# Side-chain swaps in a minibinder against C757.05c

The target is the peptidase M20 domain-containing protein C757.05c of Schizosaccharomyces pombe.

Target sequence: GPLNFGYLSWGQHSILEQDSVQLISHQSLLPAGDNLISLHKSLVEIESLGGNEVNVSDFLKSYLESKGLTVELQRVSSNPTVRDNVYAYLGSQRNTKVVLTSHIDTVNPFLPYYIEGDKIHGRGSCDAKSSVAAQIFAMLELMSEGKVQEGDLSLLFVVGEEIDGIGMKTVANKLNADWEVAIFGEPTENKLGVGHKGNFRFDVYAHGKACHSGYPQEGFSAIEFLLRQCVKLMDTDLPKSKLLGPSTINIGTIEGGAAANILAAEAKAEVFIRVAEDIETIRDIAEDLFDTEHSEIKVIQYSPPQYLDYDIPGMDTVVLAYATDIPYLSDRKMKIYLFGPGSIREAHGPNEYVTFSQLFEGLNGYKRMVMYNLR

Starting binder sequence: DKVEIEVEYNGRTYEYYFETPEKAIRFILRLLERIAKRGAKEVTIEVTSEDPEALERLAEEIIEALEKLGYKSVEITVEGNKVTITAKE

The predicted pose of the binder on its target:
Amino acid sequence: GPLNFGYLSWGQHSILEQDSVQLISHQSLLPAGDNLISLHKSLVEIESLGGNEVNVSDFLKSYLESKGLTVELQRVSSNPTVRDNVYAYLGSQRNTKVVLTSHIDTVNPFLPYYIEGDKIHGRGSCDAKSSVAAQIFAMLELMSEGKVQEGDLSLLFVVGEEIDGIGMKTVANKLNADWEVAIFGEPTENKLGVGHKGNFRFDVYAHGKACHSGYPQEGFSAIEFLLRQCVKLMDTDLPKSKLLGPSTINIGTIEGGAAANILAAEAKAEVFIRVAEDIETIRDIAEDLFDTEHSEIKVIQYSPPQYLDYDIPGMDTVVLAYATDIPYLSDRKMKIYLFGPGSIREAHGPNEYVTFSQLFEGLNGYKRMVMYNLR
Amino acid sequence: DKVEIEVEYNGRTYEYYFETPEKAIRFILRLLERIAKRGAKEVTIEVTSEDPEALERLAEEIIEALEKLGYKSVEITVEGNKVTITAKE
Repeated sequence: GPLNFGYLSWGQHSILEQDSVQLISHQSLLPAGDNLISLHKSLVEIESLGGNEVNVSDFLKSYLESKGLTVELQRVSSNPTVRDNVYAYLGSQRNTKVVLTSHIDTVNPFLPYYIEGDKIHGRGSCDAKSSVAAQIFAMLELMSEGKVQEGDLSLLFVVGEEIDGIGMKTVANKLNADWEVAIFGEPTENKLGVGHKGNFRFDVYAHGKACHSGYPQEGFSAIEFLLRQCVKLMDTDLPKSKLLGPSTINIGTIEGGAAANILAAEAKAEVFIRVAEDIETIRDIAEDLFDTEHSEIKVIQYSPPQYLDYDIPGMDTVVLAYATDIPYLSDRKMKIYLFGPGSIREAHGPNEYVTFSQLFEGLNGYKRMVMYNLR
Repeated sequence: DKVEIEVEYNGRTYEYYFETPEKAIRFILRLLERIAKRGAKEVTIEVTSEDPEALERLAEEIIEALEKLGYKSVEITVEGNKVTITAKE
């Protein structure tokens, strides 16, 4: 006859679904409507493409106030849209020993939130709303554990990191809060960033004089000039750093000319140097090669490398190839750390995600970093 | 044969790493010319090498270059495998 095997198979299916239900039950058994995962979900579901951050700022103000924090919205711009940084702390002491900070804008395009296995997908789910959520819960847990008080710890969330840096520029110039330690959130695979290379990006415009290629003495080839100078650049030993490694050169595009039998009157290259050390000397080298009677440089990006603190025992380290908002605060006398969940490799792409374990490890990492620095 | 050089001027500190003394000498001499052109009133150079002959050669080349560039006060400190050179206008 029919066995109750259907129920046992259903029950065993429910037990196998308990591995899936463990992921689902993890979400279900988290504190009702207010936990790391639900906060992360709320943040990711709010579109905050660069230049359009107001809804996430307003959400954060309300959320953090509901947790008993004092929250200041710092107006960065009102035109074409309202853009506010968010600064939060306990009580009335705006100066704190430690600040946890990250950005709340995302790159284009918006990607919807969804969970697939252990991965949480969505635009900003990794870069950098994972850090935002983990930093908030680090503070909330330390508060509930009685480990932080007024003056110990603050939260700072800025707009515009991915596009113009205006959020952190406005903090540097106008927030008027002092910190001894800043912990910046970006995807570092939950490792301490020891530093990141700088960016020197420039365009070269070479100018020649067209003529028939059979009579080259009557003209000047812009393409030939540009090619020769680019080769000289590529053969130059650029400054190296013991910590960050070598500077690297990418000639990303090169173009010019009209036809094979005509010396080129115009040529252009787009050059991107990842700077390990001494951006000023690298600029001098580029100007020596390209700022001549036959060409000129247009500087597109010019940011020096950043060296960071990484002195927390037992935490792994990483050198980062991407730039951050850190340089806007680098002239202050304070310790600066870089740390956060997830990998930059997927962060700006079409499949952005962070895992549940990366989020929780990030939360614990931020708590450890805060407690180390409050000693 | 590896050489580490730290240079401080105009409130900035830079750390360089070289696989050979020859690369270090070539780079540092050109750098000093650029630093002088940038108008630095004081430059501090720290050279670290496990090769005493390389350390001496680097120090001599740096001092000669600084003097040619118009730095009038040059102080030298030697501590083991490290030479510190401070030059002022």

All structures and outcomes described here are computed predictions, unverified by measurement.

## The first helix and second strand

Trial 1 puts R30I into the binder, and predicted affinity falls. Binder R30, in the first helix, has no persistent target contact. The isoleucine variant cannot be placed reliably on the target, so contacts do not explain the loss. The starting design remains the parent sequence, on which the next swaps are made.

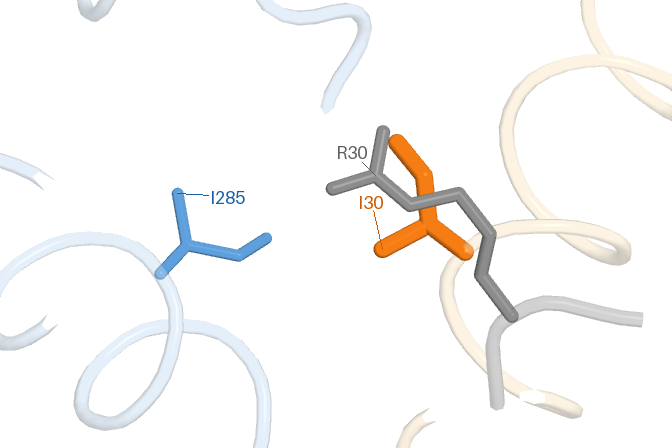
R30I is shown with target I285, with the old side chain gray, the new one orange and the target residue blue. Only one of the repeated predictions is pictured each time, with dashes for its possible hydrogen bonds; only those that persist from model to model count as bonds in the text.

Trial 2 concerns K2E/R26W, which leaves predicted binding about the same. In the first helix, tryptophan gives up the salt bridge from binder R26 to target D237 and finds no replacement. Binder loop position 2 has no lasting partner before or after. The bridge appears dispensable in this setting, and neither swap is kept.

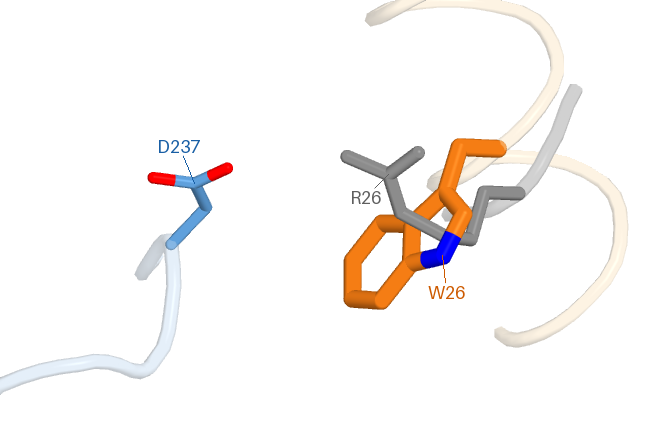
R26W is shown with target D237.

Following Y14F in trial 3, the modelled complex is about equally stable. Binder Y14, on the second strand, lies against target E277 and D278, whereas phenylalanine touches only D278. The tyrosine hydroxyl thus seems to contribute little. The parent sequence is unchanged.

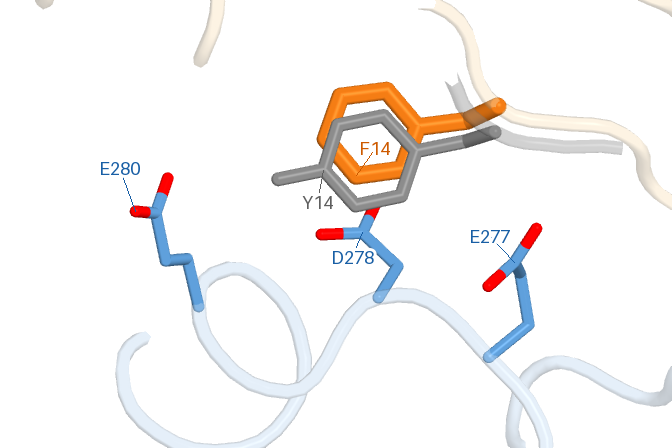
Y14F is shown with target E277, D278 and E280.

In trial 4, the R26Y/E33R/T86V form is predicted to perform worse than the parent sequence. Of the binder residues replaced, only R26 engages the target, through its bridge to target D237. Binder E33 in the first helix and T86 on the fifth strand have no regular partners. No dependable bound arrangement emerges, and the loss cannot be assigned to one swap. All three are discarded.

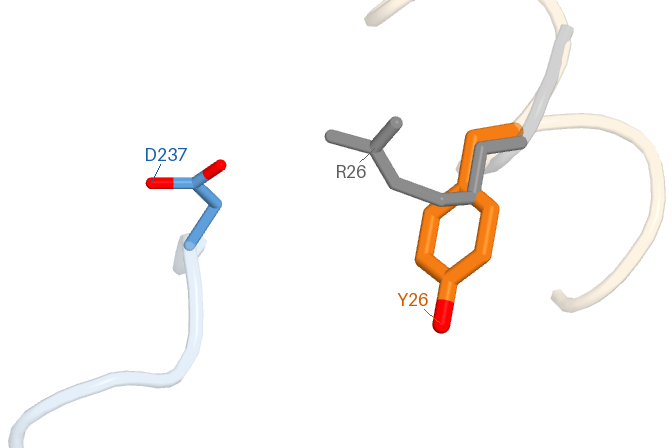
R26Y is shown with target D237.

Relative to the parent sequence, Y14F/E15R in trial 5 seems to disfavor complex formation in the model. These second-strand positions originally meet an acidic target loop, with binder E15 joined to target E277 by a backbone hydrogen bond. Because Y14F alone is neutral, E15R is the likely liability, at least beside phenylalanine. The variant's placement is too uncertain to show why, and the pair is dropped.

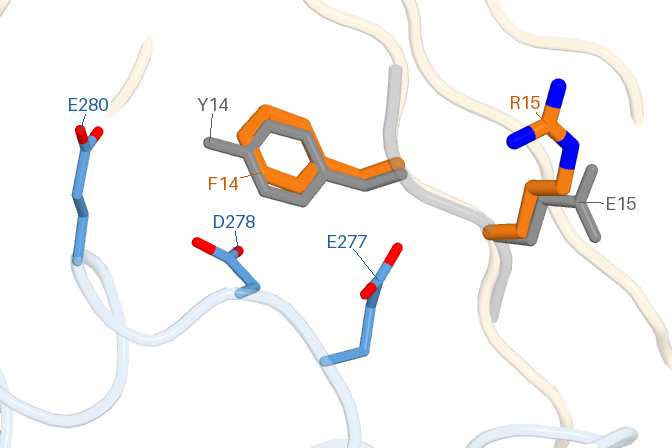
Y14F/E15R is shown with target E277, D278 and E280.

When trial 6 puts K2E/R30I into the binder, predicted affinity rises. Two previously unengaged positions now reach the target: binder E2 forms a salt bridge with target K240, and binder I30 rests against target I285. Binder F18 also gains contact with target P239, while binder E4 loses its hold on target K242.

An acid suits the target lysine, and isoleucine offers a nonpolar surface to the target helix. Yet R30I alone is unfavorable and K2E with R26W is neutral, so the benefit appears to depend on the combination. The K2E/R30I design becomes the parent sequence.

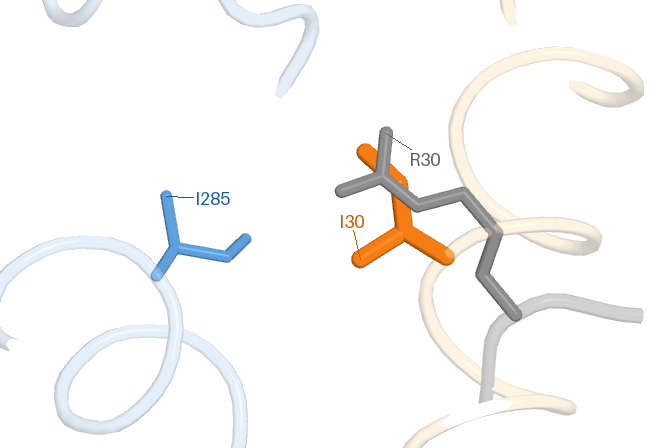
R30I is shown with target I285.

## Binder position 26 and the interface periphery

Trial 7 turns to E22R/R26Y, both in the first helix, and predicted binding is essentially unchanged. Binder position 22 stays free of lasting contacts. Binder Y26 trades the bridge to target D237 for packing against target T236, I285 and L289 and a hydrogen bond to target D288. A ring with a polar tip suits this mixed surface, but the exchange brings no net gain, and the pair is not retained.

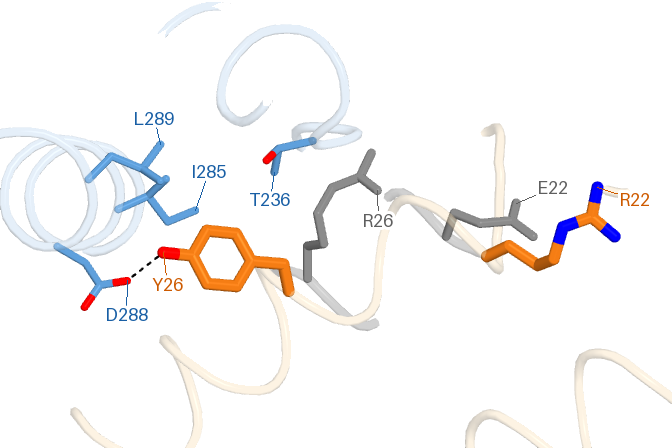
E22R/R26Y is shown with target T236, I285, D288 and L289, with the old binder superimposed on the new pose.

Following R26Y alone in trial 8, the complex is predicted to be far less stable. The arginine that pairs with target D237 is gone, and the model settles on no trustworthy binding geometry. Loss of that bridge is an insufficient explanation, since trials 2 and 7 tolerate it. The parent sequence keeps R26.

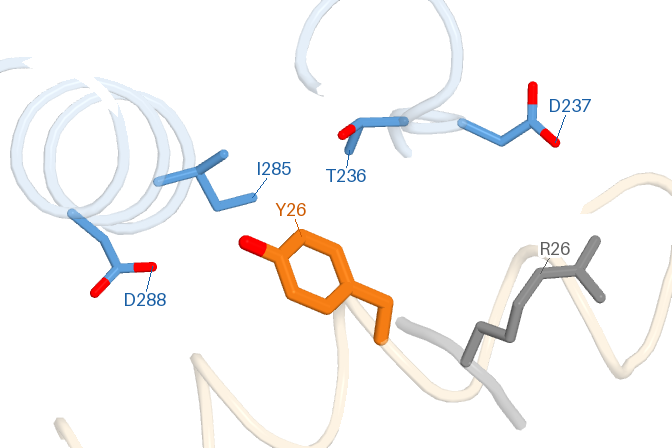
R26Y is shown with target T236, D237, I285 and D288.

In trial 9, the R26Y/I63K form is expected to perform on a par with the parent sequence. In place of the bridge to target D237, binder Y26 contacts target T236 and I285 and hydrogen-bonds to target D288. Binder position 63, in the second helix, has no sustained target contact as either residue, so the contrast with trial 8 has no direct explanation at the interface. Neither swap is carried forward.

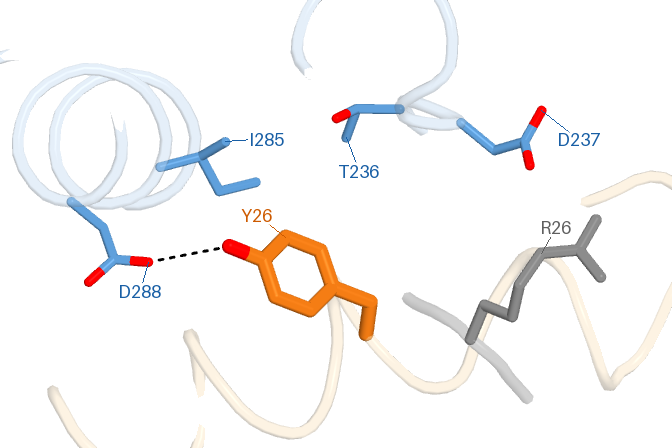
R26Y is shown beside target T236, D237, I285 and D288.

Relative to the parent sequence, T86V in trial 10 seems to leave modelled complex formation unaffected. Neither side chain engages the target from the fifth strand. Elsewhere, binder E4 regains its salt bridge to target K242 as binder E2 loses its bridge to target K240, suggesting that these charge pairs shift readily. The parent sequence stands.

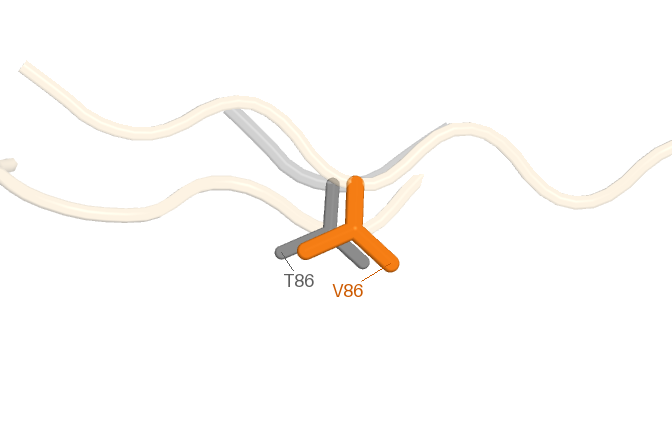
T86V is shown, with no target residue near enough to draw.

With E8T/R26Y/I63K put into the binder in trial 11, predicted affinity holds. Tyrosine again replaces the bridge to target D237 with packing against target T236 and I285, this time without the hydrogen bond to target D288. Binder positions 8, on the first strand, and 63 remain unengaged. The resemblance to trial 9 suggests that E8T matters little, and the swaps are set aside.

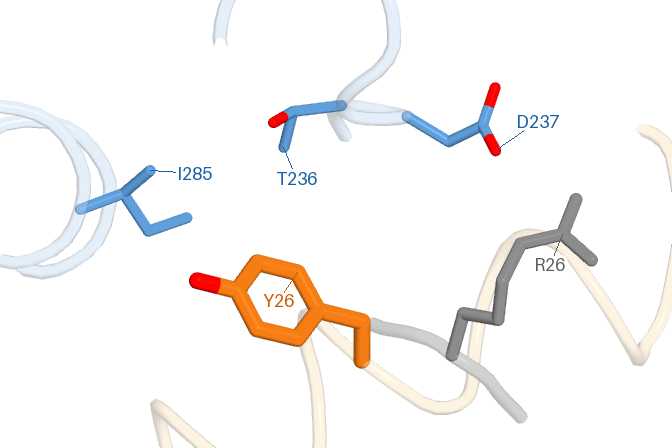
R26Y is shown with target T236, D237 and I285.

## The target loops around D278 and D237

Trial 12 concerns Y14R/E22R/R26Y/E46T, which is predicted to help binding. Binder Y14 only lies against target D278, whereas R14 keeps that contact and forms salt bridges with target E277 and D278. Binder Y26 exchanges the bridge to target D237 for the contacts seen in trial 7, and neighboring F27 gains packing against target D278 and I285. Binder positions 22 and 46, the latter on the third strand, have no steady partners before or after.

Since E22R/R26Y is neutral, the gain points to the addition of Y14R and E46T. A positive charge facing the acidic loop is the more plausible cause, although no variant isolates it. All four swaps enter the parent sequence.

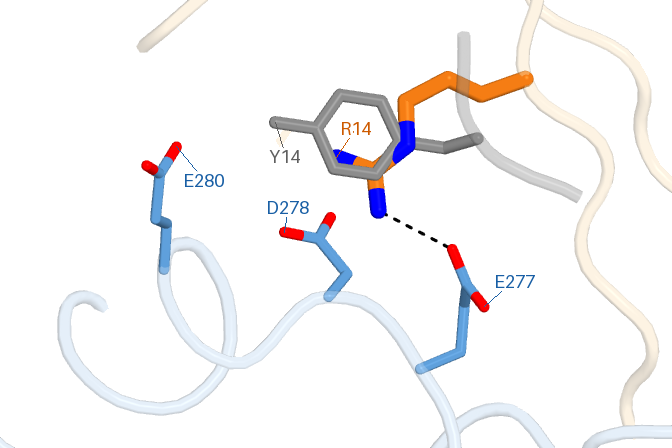
Y14R is shown with target E277, D278 and E280.

Following T20N/A24S in trial 13, the computed complex is more stable. In the binder loop preceding the first helix, N20 preserves the backbone hydrogen bond that T20 makes to target D237 and also packs against that residue. Binder position 24, within the helix, only grazes target D237 as either alanine or serine. A closer polar fit around the aspartate may account for the gain, but the two swaps are not tested separately. Both are carried forward.

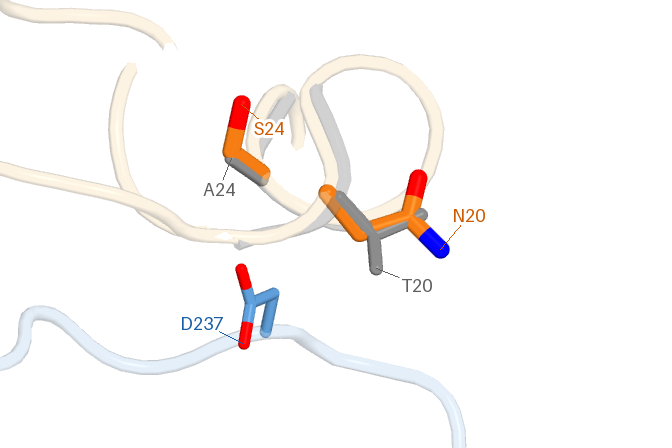
T20N/A24S is shown with target D237.

In trial 14, the Y16F form is predicted to perform about as well as the parent sequence. On the binder's second strand, phenylalanine loses the tyrosine's hydrogen bond to target D278, but still lies against target P239 and D278 and also reaches target E277. Ring packing appears sufficient here without the hydroxyl. The parent sequence retains Y16.

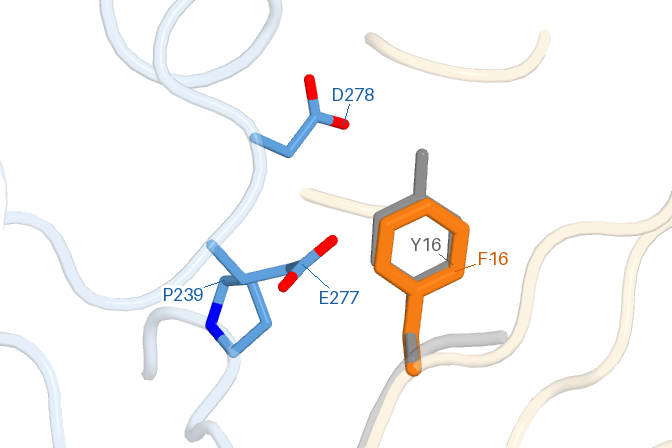
Y16F is shown with target P239, E277 and D278.

## The interface as a whole

The best design is that of trial 13, which carries K2E/Y14R/T20N/E22R/A24S/R26Y/R30I/E46T. It is predicted to be far better than the starting design, and its interface is modelled with confidence.

Final binder sequence: DEVEIEVEYNGRTREYYFENPRKSIYFILILLERIAKRGAKEVTITVTSEDPEALERLAEEIIEALEKLGYKSVEITVEGNKVTITAKE

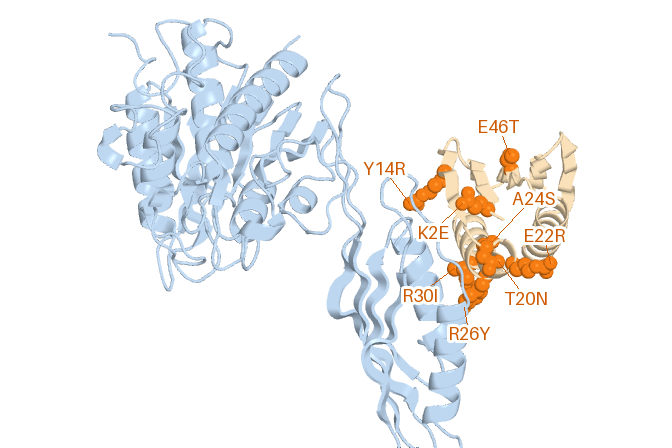
The whole final complex is shown with the target pale blue, the binder pale orange and the side chains that differ from the start as orange spheres.

The predictions favor a binder with aromatic and aliphatic side chains flanked by complementary charges. Binder Y26, F27 and I30 gather around target I285, with the Y26 hydroxyl suited to target D288. Binder Y16, F18 and F27 cover target P239, and either tyrosine or phenylalanine serves at position 16. Positive side chains suit the acidic stretch: binder R14 pairs with target E277 and D278, binder R34 with target D278, E280 and D284, and binder R38 with target E280.

Along the other target loop, backbone hydrogen bonds link binder Y17 to target K240, and binder E19, N20 and K23 to target D237. The favored design presents an acid, binder E19, to target K240 and places the compact polar binder residues N20 and S24 near target D237.

The predictions argue against E15R alongside Y14F, against R26Y/E33R/T86V, and against introducing R30I or R26Y alone. Those last two swaps appear in the best design, yet each is unfavorable when tried singly. The modelled target therefore favors this helix packing only together with other binder changes, some of which make no lasting target contact themselves.